# Editing a minibinder against a DUF3846 protein

Our target was a DUF3846 domain-containing protein from Micrococcales.

Target sequence: MATFTGIRVDASVDQTVTTAELDGSDMLRSLYSSIGCERIETIELSGGIDAIFDEEGKLTGAEPNDLASAVALVLGFRFLPGDYIAGPVVFLGYTDEGDHVSLTEDQKRAILRAVVIAKG

Starting binder sequence: SMATVRLILDVIELLLDLPDFNPDDLAIAQELAAKVRTSLVRDGKEGSPEFAQLQELEGRIAIKAPQYAEAERRAQ

Backbone model:
């Protein structure tokens, strides 16, 4: 079975947090579809979590993702002044080899706790 | 705001869906549900879809609580 499970945070004004299900047999295409882009960028967060989003989102005018940016900050990422994540974000786990894998339960907890902190 | 309520309801549901949902998760889910309930009642939203979702999640929380009391006794 090649379905990988992550968490998706939409940039919409309604700020949604949902399970992301990605086809591991074509992970890159699944990420493109979930995020709505043609090139992805990743940033490494605490706890073996990667945040994945549109590499060119800020350049193409994608909506700032305030929730996902705050989650990344809570999970240890330090943005340059004025920097942020734009567009939808998918959180996944990563291996020492750099492969993306399903989030573990503890990684999901960390993300969900970060969401509460960001809104609290 | 209702966006914040919906987000917190999503968080509760995702916590309850964890295969290894544990007593710490339960405490968090209960706290969040209570906060959502207070907010919705204060704003007169008892007829809203968000309140219906809250009631469903509270039911799931209530089912989980006895399971952890039993597991804790066996671990002792």
């Amino acid at each position: 079975m090649a379905t990988f499970t992550g968490i998706r945070v939409d940039a919409s004004v309604d700020q949604t947090v949902t399970t992301a299900e990605l086809d591991g047999s074509d992970m890159l295409r699944s990420l493109y579809s979930s995020i709505g882009c043609e090139r992805i960028e990743t940033i490494e967060l605490s706890g073996g979590i990667d945040a994945i989003f549109d590499e060119e989102g800020k350049l193409t005018g994608a909506e700032p993702n305030d929730l996902a940016s705050a989650v990344a900050l809570v999970l240890g990422f330090r943005f340059l002044p004025g920097d942020y994540i734009a567009g939808p974000v998918v959180f996944l786990g990563y291996t020492d080899e750099g492969d993306h894998v399903s989030l573990t339960e503890d990684q999901k907890r960390a993300i969900l706790r970060a969401v509460v902190i960001a809104k609290g | 705001s209702m966006a914040t309520v919906r987000l917190i309801l999503d968080v509760i549901e995702l916590l309850l869906d964890l295969p290894d949902f544990n007593p710490d998760d339960l405490a968090i889910a209960q706290e969040l549900a209570a906060k959502v309930r207070t907010s919705l009642v204060r704003d007169g939203k008892e007829g809203s879809p968000e309140f219906a979702q809250l009631q469903e999640l509270e039911g799931r929380i209530a089912i989980k609580a006895p399971q952890y009391a039993e597991a804790e006794r066996r671990a002792q």

Every structure and binding outcome here was predicted by computation, and none was measured.

## The first helix and the loop after it

Let us begin with R6W, in the binder's first helix, where Arg6 formed a salt bridge with the target's Asp14. Carrying R6W, the binder was predicted to be about as good as before, so the starting sequence remained our working design. Tryptophan found no steady partner, but new contacts elsewhere, including a salt bridge from binder Asp25 to target Arg113, may have offset the loss.

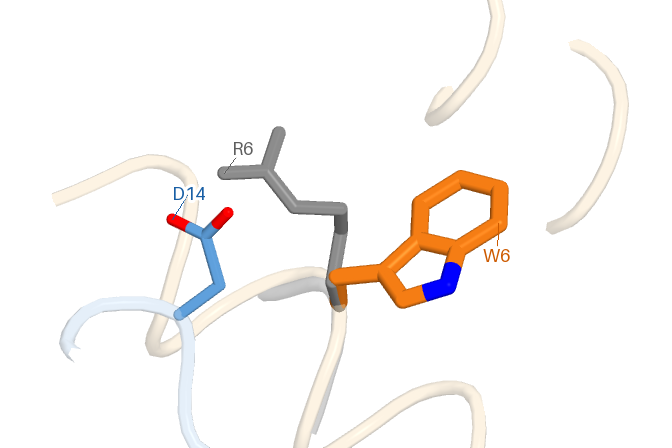
R6W beside target Asp14, with the old side chain in gray, the new one in orange and target residues in blue. Each close-up shows one of several predicted models, with close polar atoms joined by dashes; a bond that most other predictions lack is treated as absent in the text.

F21Q changed a binder loop residue that only grazed the target's Arg109. With F21Q installed, the binder was expected to be weaker. Glutamine grazed the same arginine, so the contacts did not explain the drop.

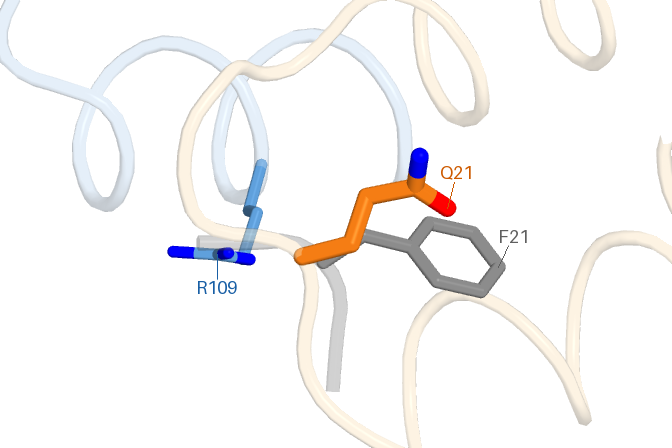
F21Q near target Arg109.

In the same loop, L18Q replaced a leucine lying against the target's Glu105, Lys108 and Arg109. The edit appeared to impair predicted binding severely. The variant could not be placed on the target with confidence. Those charged target side chains have hydrocarbon stems, which leucine probably covered better than a polar amide could.

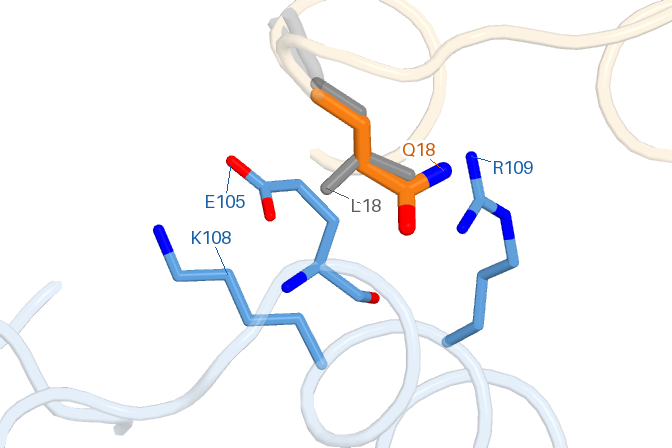
L18Q laid onto the earlier design's pose, with target Glu105, Lys108 and Arg109.

N22Y put an aromatic ring farther along the loop, where asparagine had only brushed the target's Arg109. Set against the working design, its modelled binding was judged far worse. Tyrosine leaned on Arg109, and the binder's Asp20 lost its salt bridge to that arginine, so the ring may have disrupted a more valuable interaction than it supplied.

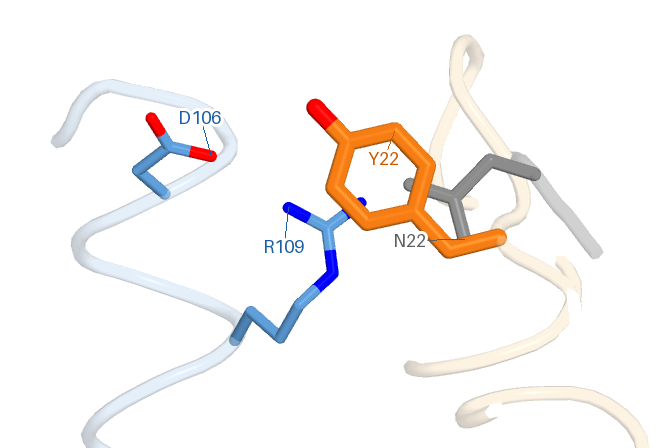
N22Y with target Asp106 and Arg109.

Back in the first helix, A3H replaced an alanine just within reach of the target's Val13 and Asp14. Versus the working design, A3H was predicted to bind about equally well, and it was not kept. Histidine rested on Val13 and hydrogen-bonded to its backbone, apparently to little effect at this edge of the site.

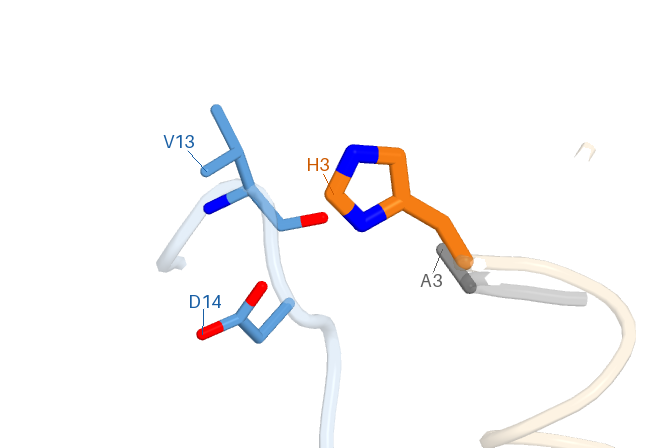
A3H with target Val13 and Asp14.

## The middle of the first helix

Now consider V11M, at a binder valine seated against the target's Leu112 and Val115. The prediction for V11M, in short, was a large setback. No reliable bound arrangement emerged, so we could only infer that methionine was too long for the space.

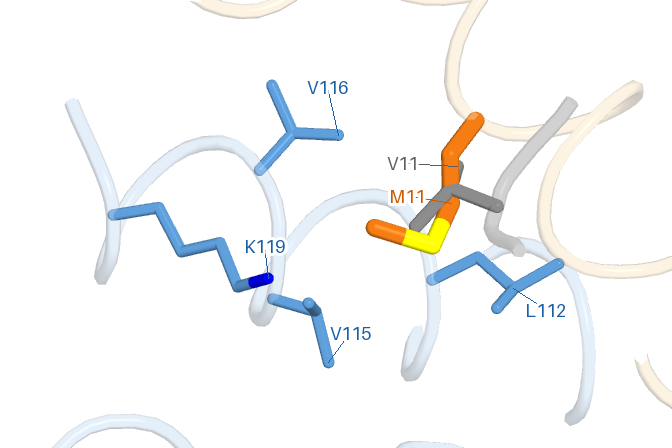
V11M with target Leu112, Val115, Val116 and Lys119.

One turn along, L14F enlarged a leucine that touched the target's Val17 and Leu112. Carrying L14F, the binder was predicted to be much weaker. The ring kept those partners and added the target's Ile7, Thr18 and Thr19, but binder Val11 came away from target Val115. The extra bulk may have levered the helix out of position.

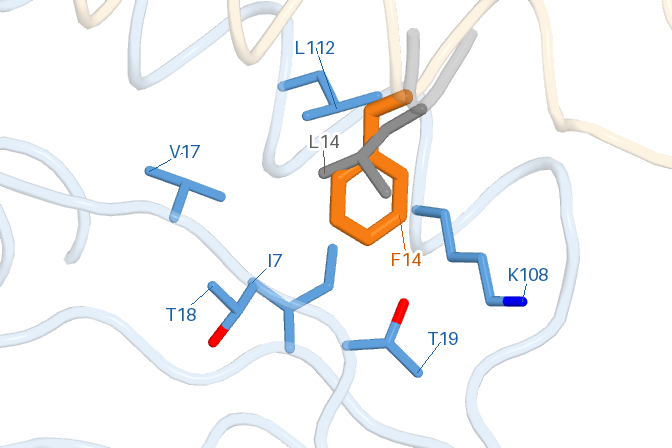
L14F among target Ile7, Val17, Thr18, Thr19, Lys108 and Leu112.

I8Y replaced an isoleucine that scarcely reached the target's Val116. With I8Y installed, the binder was expected to be superior, and this became the working design. Tyrosine itself only skimmed the target's Lys119. Elsewhere, though, binder Ile28 settled against target Arg113, and binder Asp20 no longer sat close to the like charge of target Glu105, so the benefit may have been indirect.

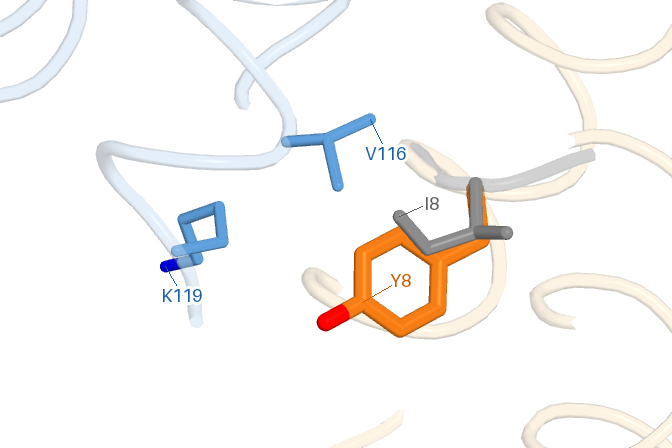
I8Y with target Val116 and Lys119.

On that background, V11E put a charge where valine had met the target's Leu112 and Val115. This appeared to damage computed binding badly. There was no trustworthy pose to inspect, but pressing a carboxylate against hydrophobic residues would probably strip it of water without offering it a partner.

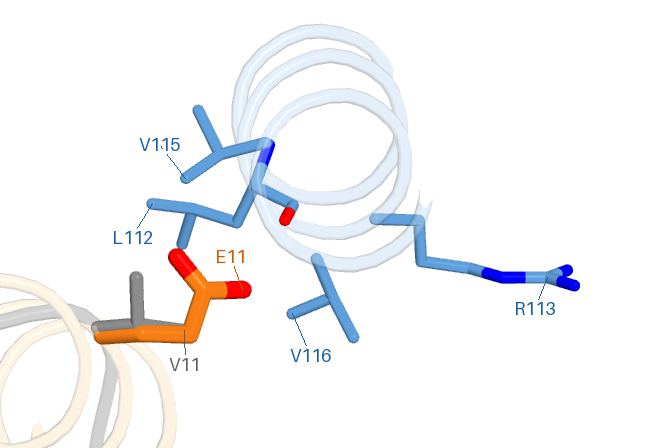
V11E laid onto the earlier design's pose, with target Leu112, Arg113, Val115 and Val116.

L7T introduced a small polar residue where leucine had contacted the target's Val17, Leu67, Val115 and Lys119. Its predicted binding was judged better, and L7T joined I8Y in the working design. Threonine retained only Lys119 of those partners, but hydrogen-bonded to the backbone of target Gln15. Binder Thr4 also gained a hydrogen bond to target Lys119, and binder Leu14 reached target Ile7. The shorter side chain plausibly let the helix seat more snugly.

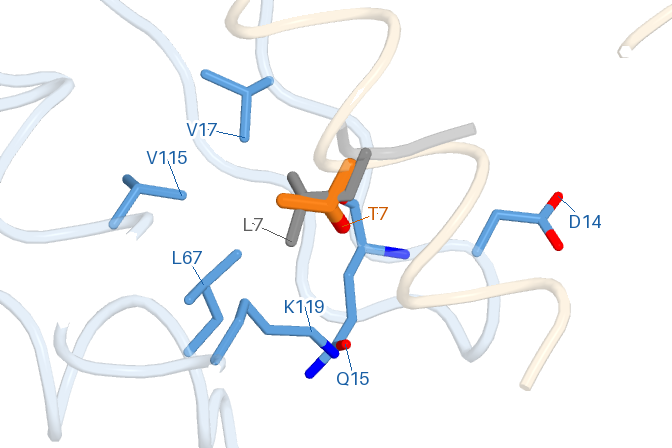
L7T among target Asp14, Gln15, Val17, Leu67, Val115 and Lys119.

## The charged patch around target Arg109

L18E brought us back to the binder's loop, where leucine now rested on the target's Glu105 and Lys108. Versus the working design, L18E was modelled as binding far worse. Glutamate did form a salt bridge with Lys108, but it also sat near the negative Glu105. Repulsion and the loss of hydrophobic cover probably outweighed the new pairing.

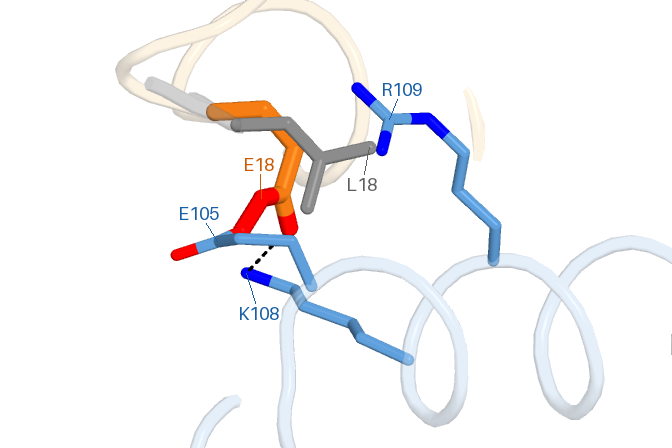
L18E with target Glu105, Lys108 and Arg109.

L18Q then came up again, this time alongside I8Y and L7T, replacing the same leucine on target Glu105 and Lys108. In summary, it was a predicted setback. Glutamine lay against the target's Arg109 instead, and binder Leu14 lost touch with target Ile7. Even without a charge, a polar side chain seemed a poor substitute here.

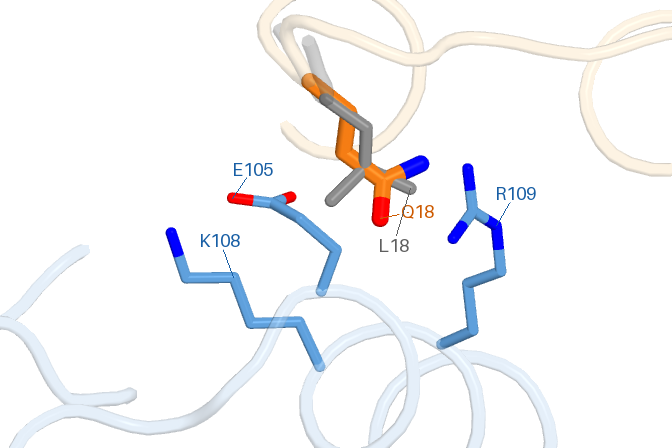
L18Q beside target Glu105, Lys108 and Arg109.

In the binder's second helix, D25W removed an aspartate that lay against target Arg109 and formed salt bridges with both it and Arg113. Carrying D25W, the binder was expected to be far weaker. Tryptophan still touched Arg109, but the bridges were gone, and binder Leu18 and Asp20 slipped off target Glu105. A ring apparently could not replace a negative charge beside these arginines.

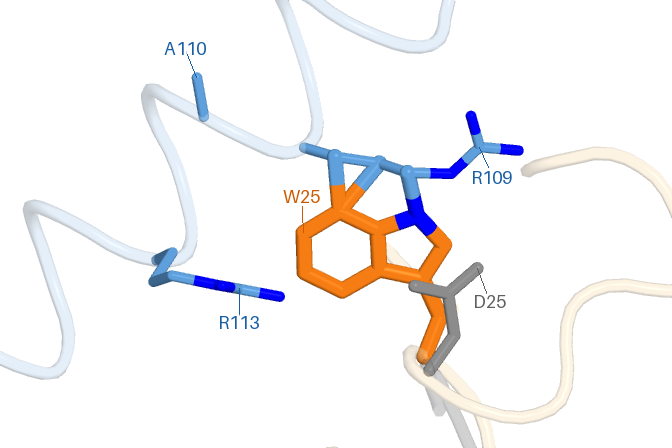
D25W with target Arg109, Ala110 and Arg113.

## Along the target's helix and beyond it

T4Y, early in the binder's first helix, replaced a threonine that touched and hydrogen-bonded to the target's Lys119. With T4Y installed, the binder was predicted to be roughly equivalent, and threonine stayed. Tyrosine lay against the lysine without the hydrogen bond. Binder Arg6 picked up target Thr16 while binder Leu14 lost target Ile7, so gains and losses may have cancelled.

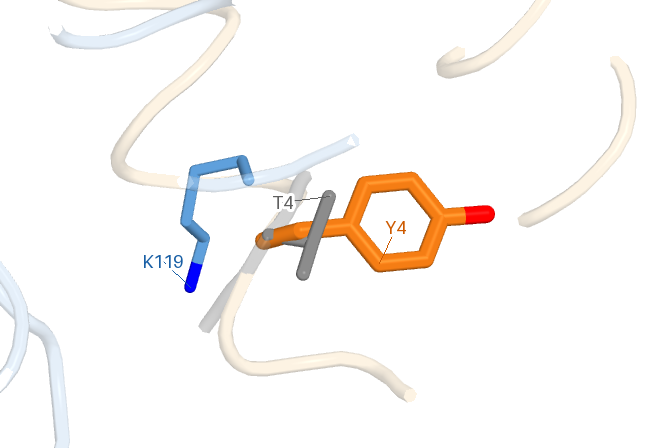
T4Y beside target Lys119.

V11M was retried on the current working design, where valine still sat on the target's Leu112 and Val115. It again appeared to impair modelled binding severely. Methionine kept both partners and reached target Val116, but binder Leu14 lost target Ile7 and Thr18, and binder Thr4 no longer nestled against target Lys119. That suggested a longer side chain pushed its neighbours off the surface.

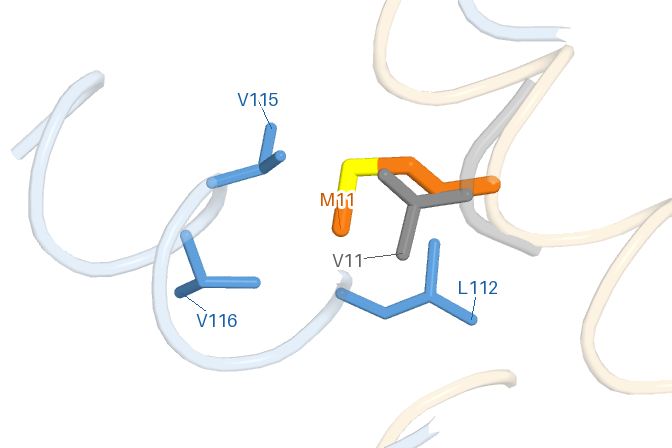
V11M with target Leu112, Val115 and Val116.

L15R changed a leucine near the end of the first helix that leaned on the target's Leu112. Its computed binding was judged about equivalent, and the edit was left behind. Arginine maintained that contact, probably through its hydrocarbon stem, although its charge came near the target's Arg109. Binder Val11 gained target Val116, perhaps compensating for a looser hold on target Lys119.

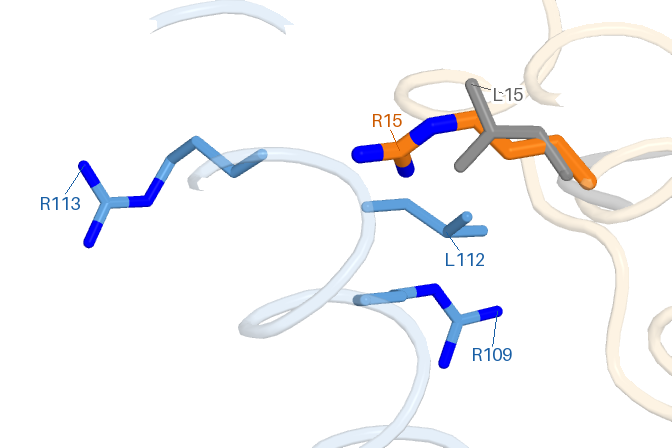
L15R with target Arg109, Leu112 and Arg113.

L18R made the same substitution in the loop, at the leucine covering the target's Glu105 and Lys108. Versus the working design, L18R was predicted to bind far worse. No dependable pose was obtained. With neutral, negative and positive polar replacements all faring poorly, the likeliest reading was that this position needed leucine's hydrophobic shape.

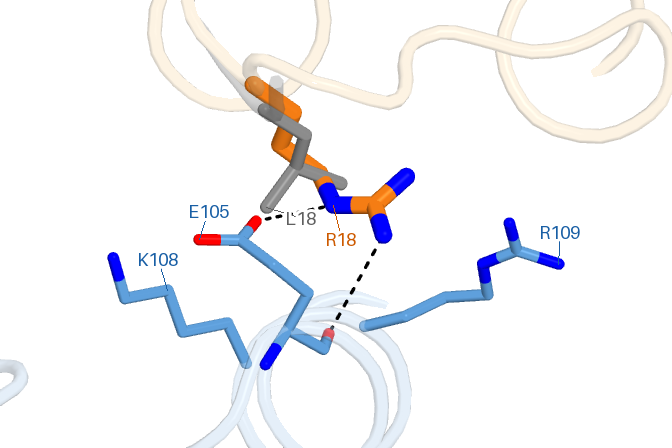
L18R with target Glu105, Lys108 and Arg109.

Y68V took us to the binder's third helix, where tyrosine had no lasting contact with the target. The predicted result was an improvement, and Y68V entered the working design. Valine made no lasting contact either, so the interface offered no explanation. An effect on the binder's own fold was possible, but unproven.

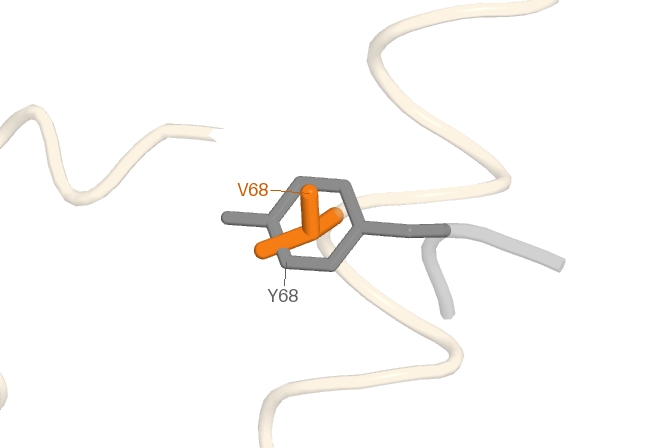
Y68V, with no target residue close enough to be drawn.

T7M put a long hydrophobic side chain where the first helix's threonine had touched target Lys119 and hydrogen-bonded to the backbone of target Gln15. Carrying T7M, the binder was expected to be weaker, so threonine stayed. Methionine contacted the target's Val115 and Lys119 but gave up the backbone bond, while binder Thr4 and Tyr8 both lost their hold on Lys119. As with leucine, bulk here seemed to come at the expense of hydrogen bonds.

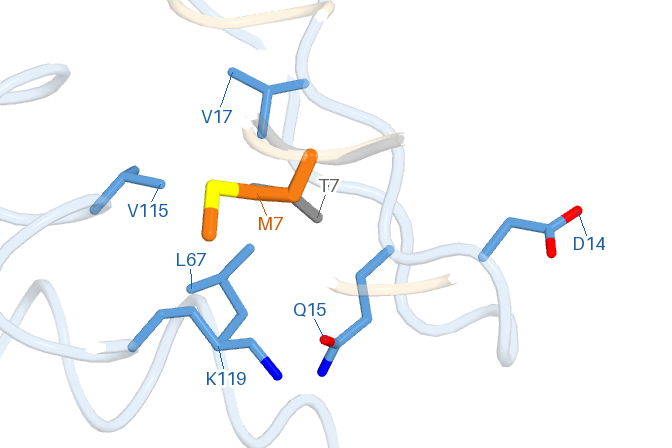
T7M among target Asp14, Gln15, Val17, Leu67, Val115 and Lys119.

## The interface as a whole

The best design of the series carried L7T, I8Y and Y68V, and it was predicted to bind far better than the start, with a confidently modelled interface.

Final binder sequence: SMATVRTYLDVIELLLDLPDFNPDDLAIAQELAAKVRTSLVRDGKEGSPEFAQLQELEGRIAIKAPQVAEAERRAQ

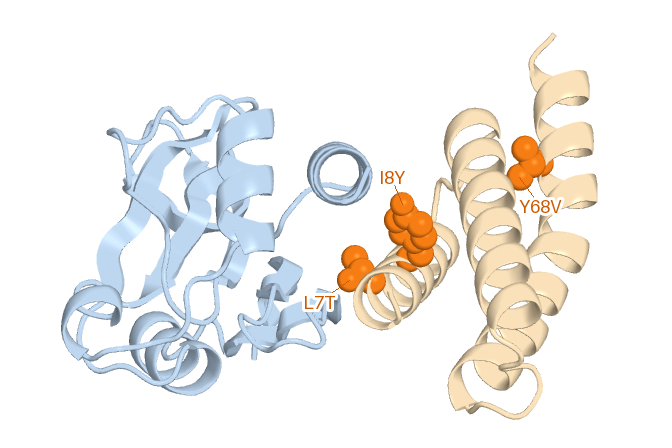
The whole final complex, with the target in pale blue, the binder in pale orange and the side chains that differ from the start as orange spheres.

So what did this target want? The predictions favored a closely fitted hydrophobic centre: a compact binder Val11 against target Leu112 and Val115, and binder Leu14 between target Val17 and Leu112. They also favored leucine at binder position 18, however charged its surroundings looked. Binder position 15 was more forgiving and accepted arginine.

Around that centre, the predictions favored well-placed polar groups. At one end, a small threonine at binder position 7 bonded to the backbone of target Gln15, and the unedited binder Asp10 to that of target Val17, while binder Thr4 and Tyr8 met target Lys119. At the other, binder Asp20 and Asp25 paired with target Arg109, and Asp25 with target Arg113 too. Valine was preferred to tyrosine at binder position 68, for reasons the contacts did not reveal.

The things to avoid, on these predictions, were longer or bulkier side chains at binder positions 7, 11 and 14, a negative charge at 11, polar replacements at 18, glutamine at 21, and rings at 22 or 25 that cost salt bridges. Several larger residues touched more of the target and still fared worse, so the predictions favored side chains that fitted while leaving their neighbours' contacts intact.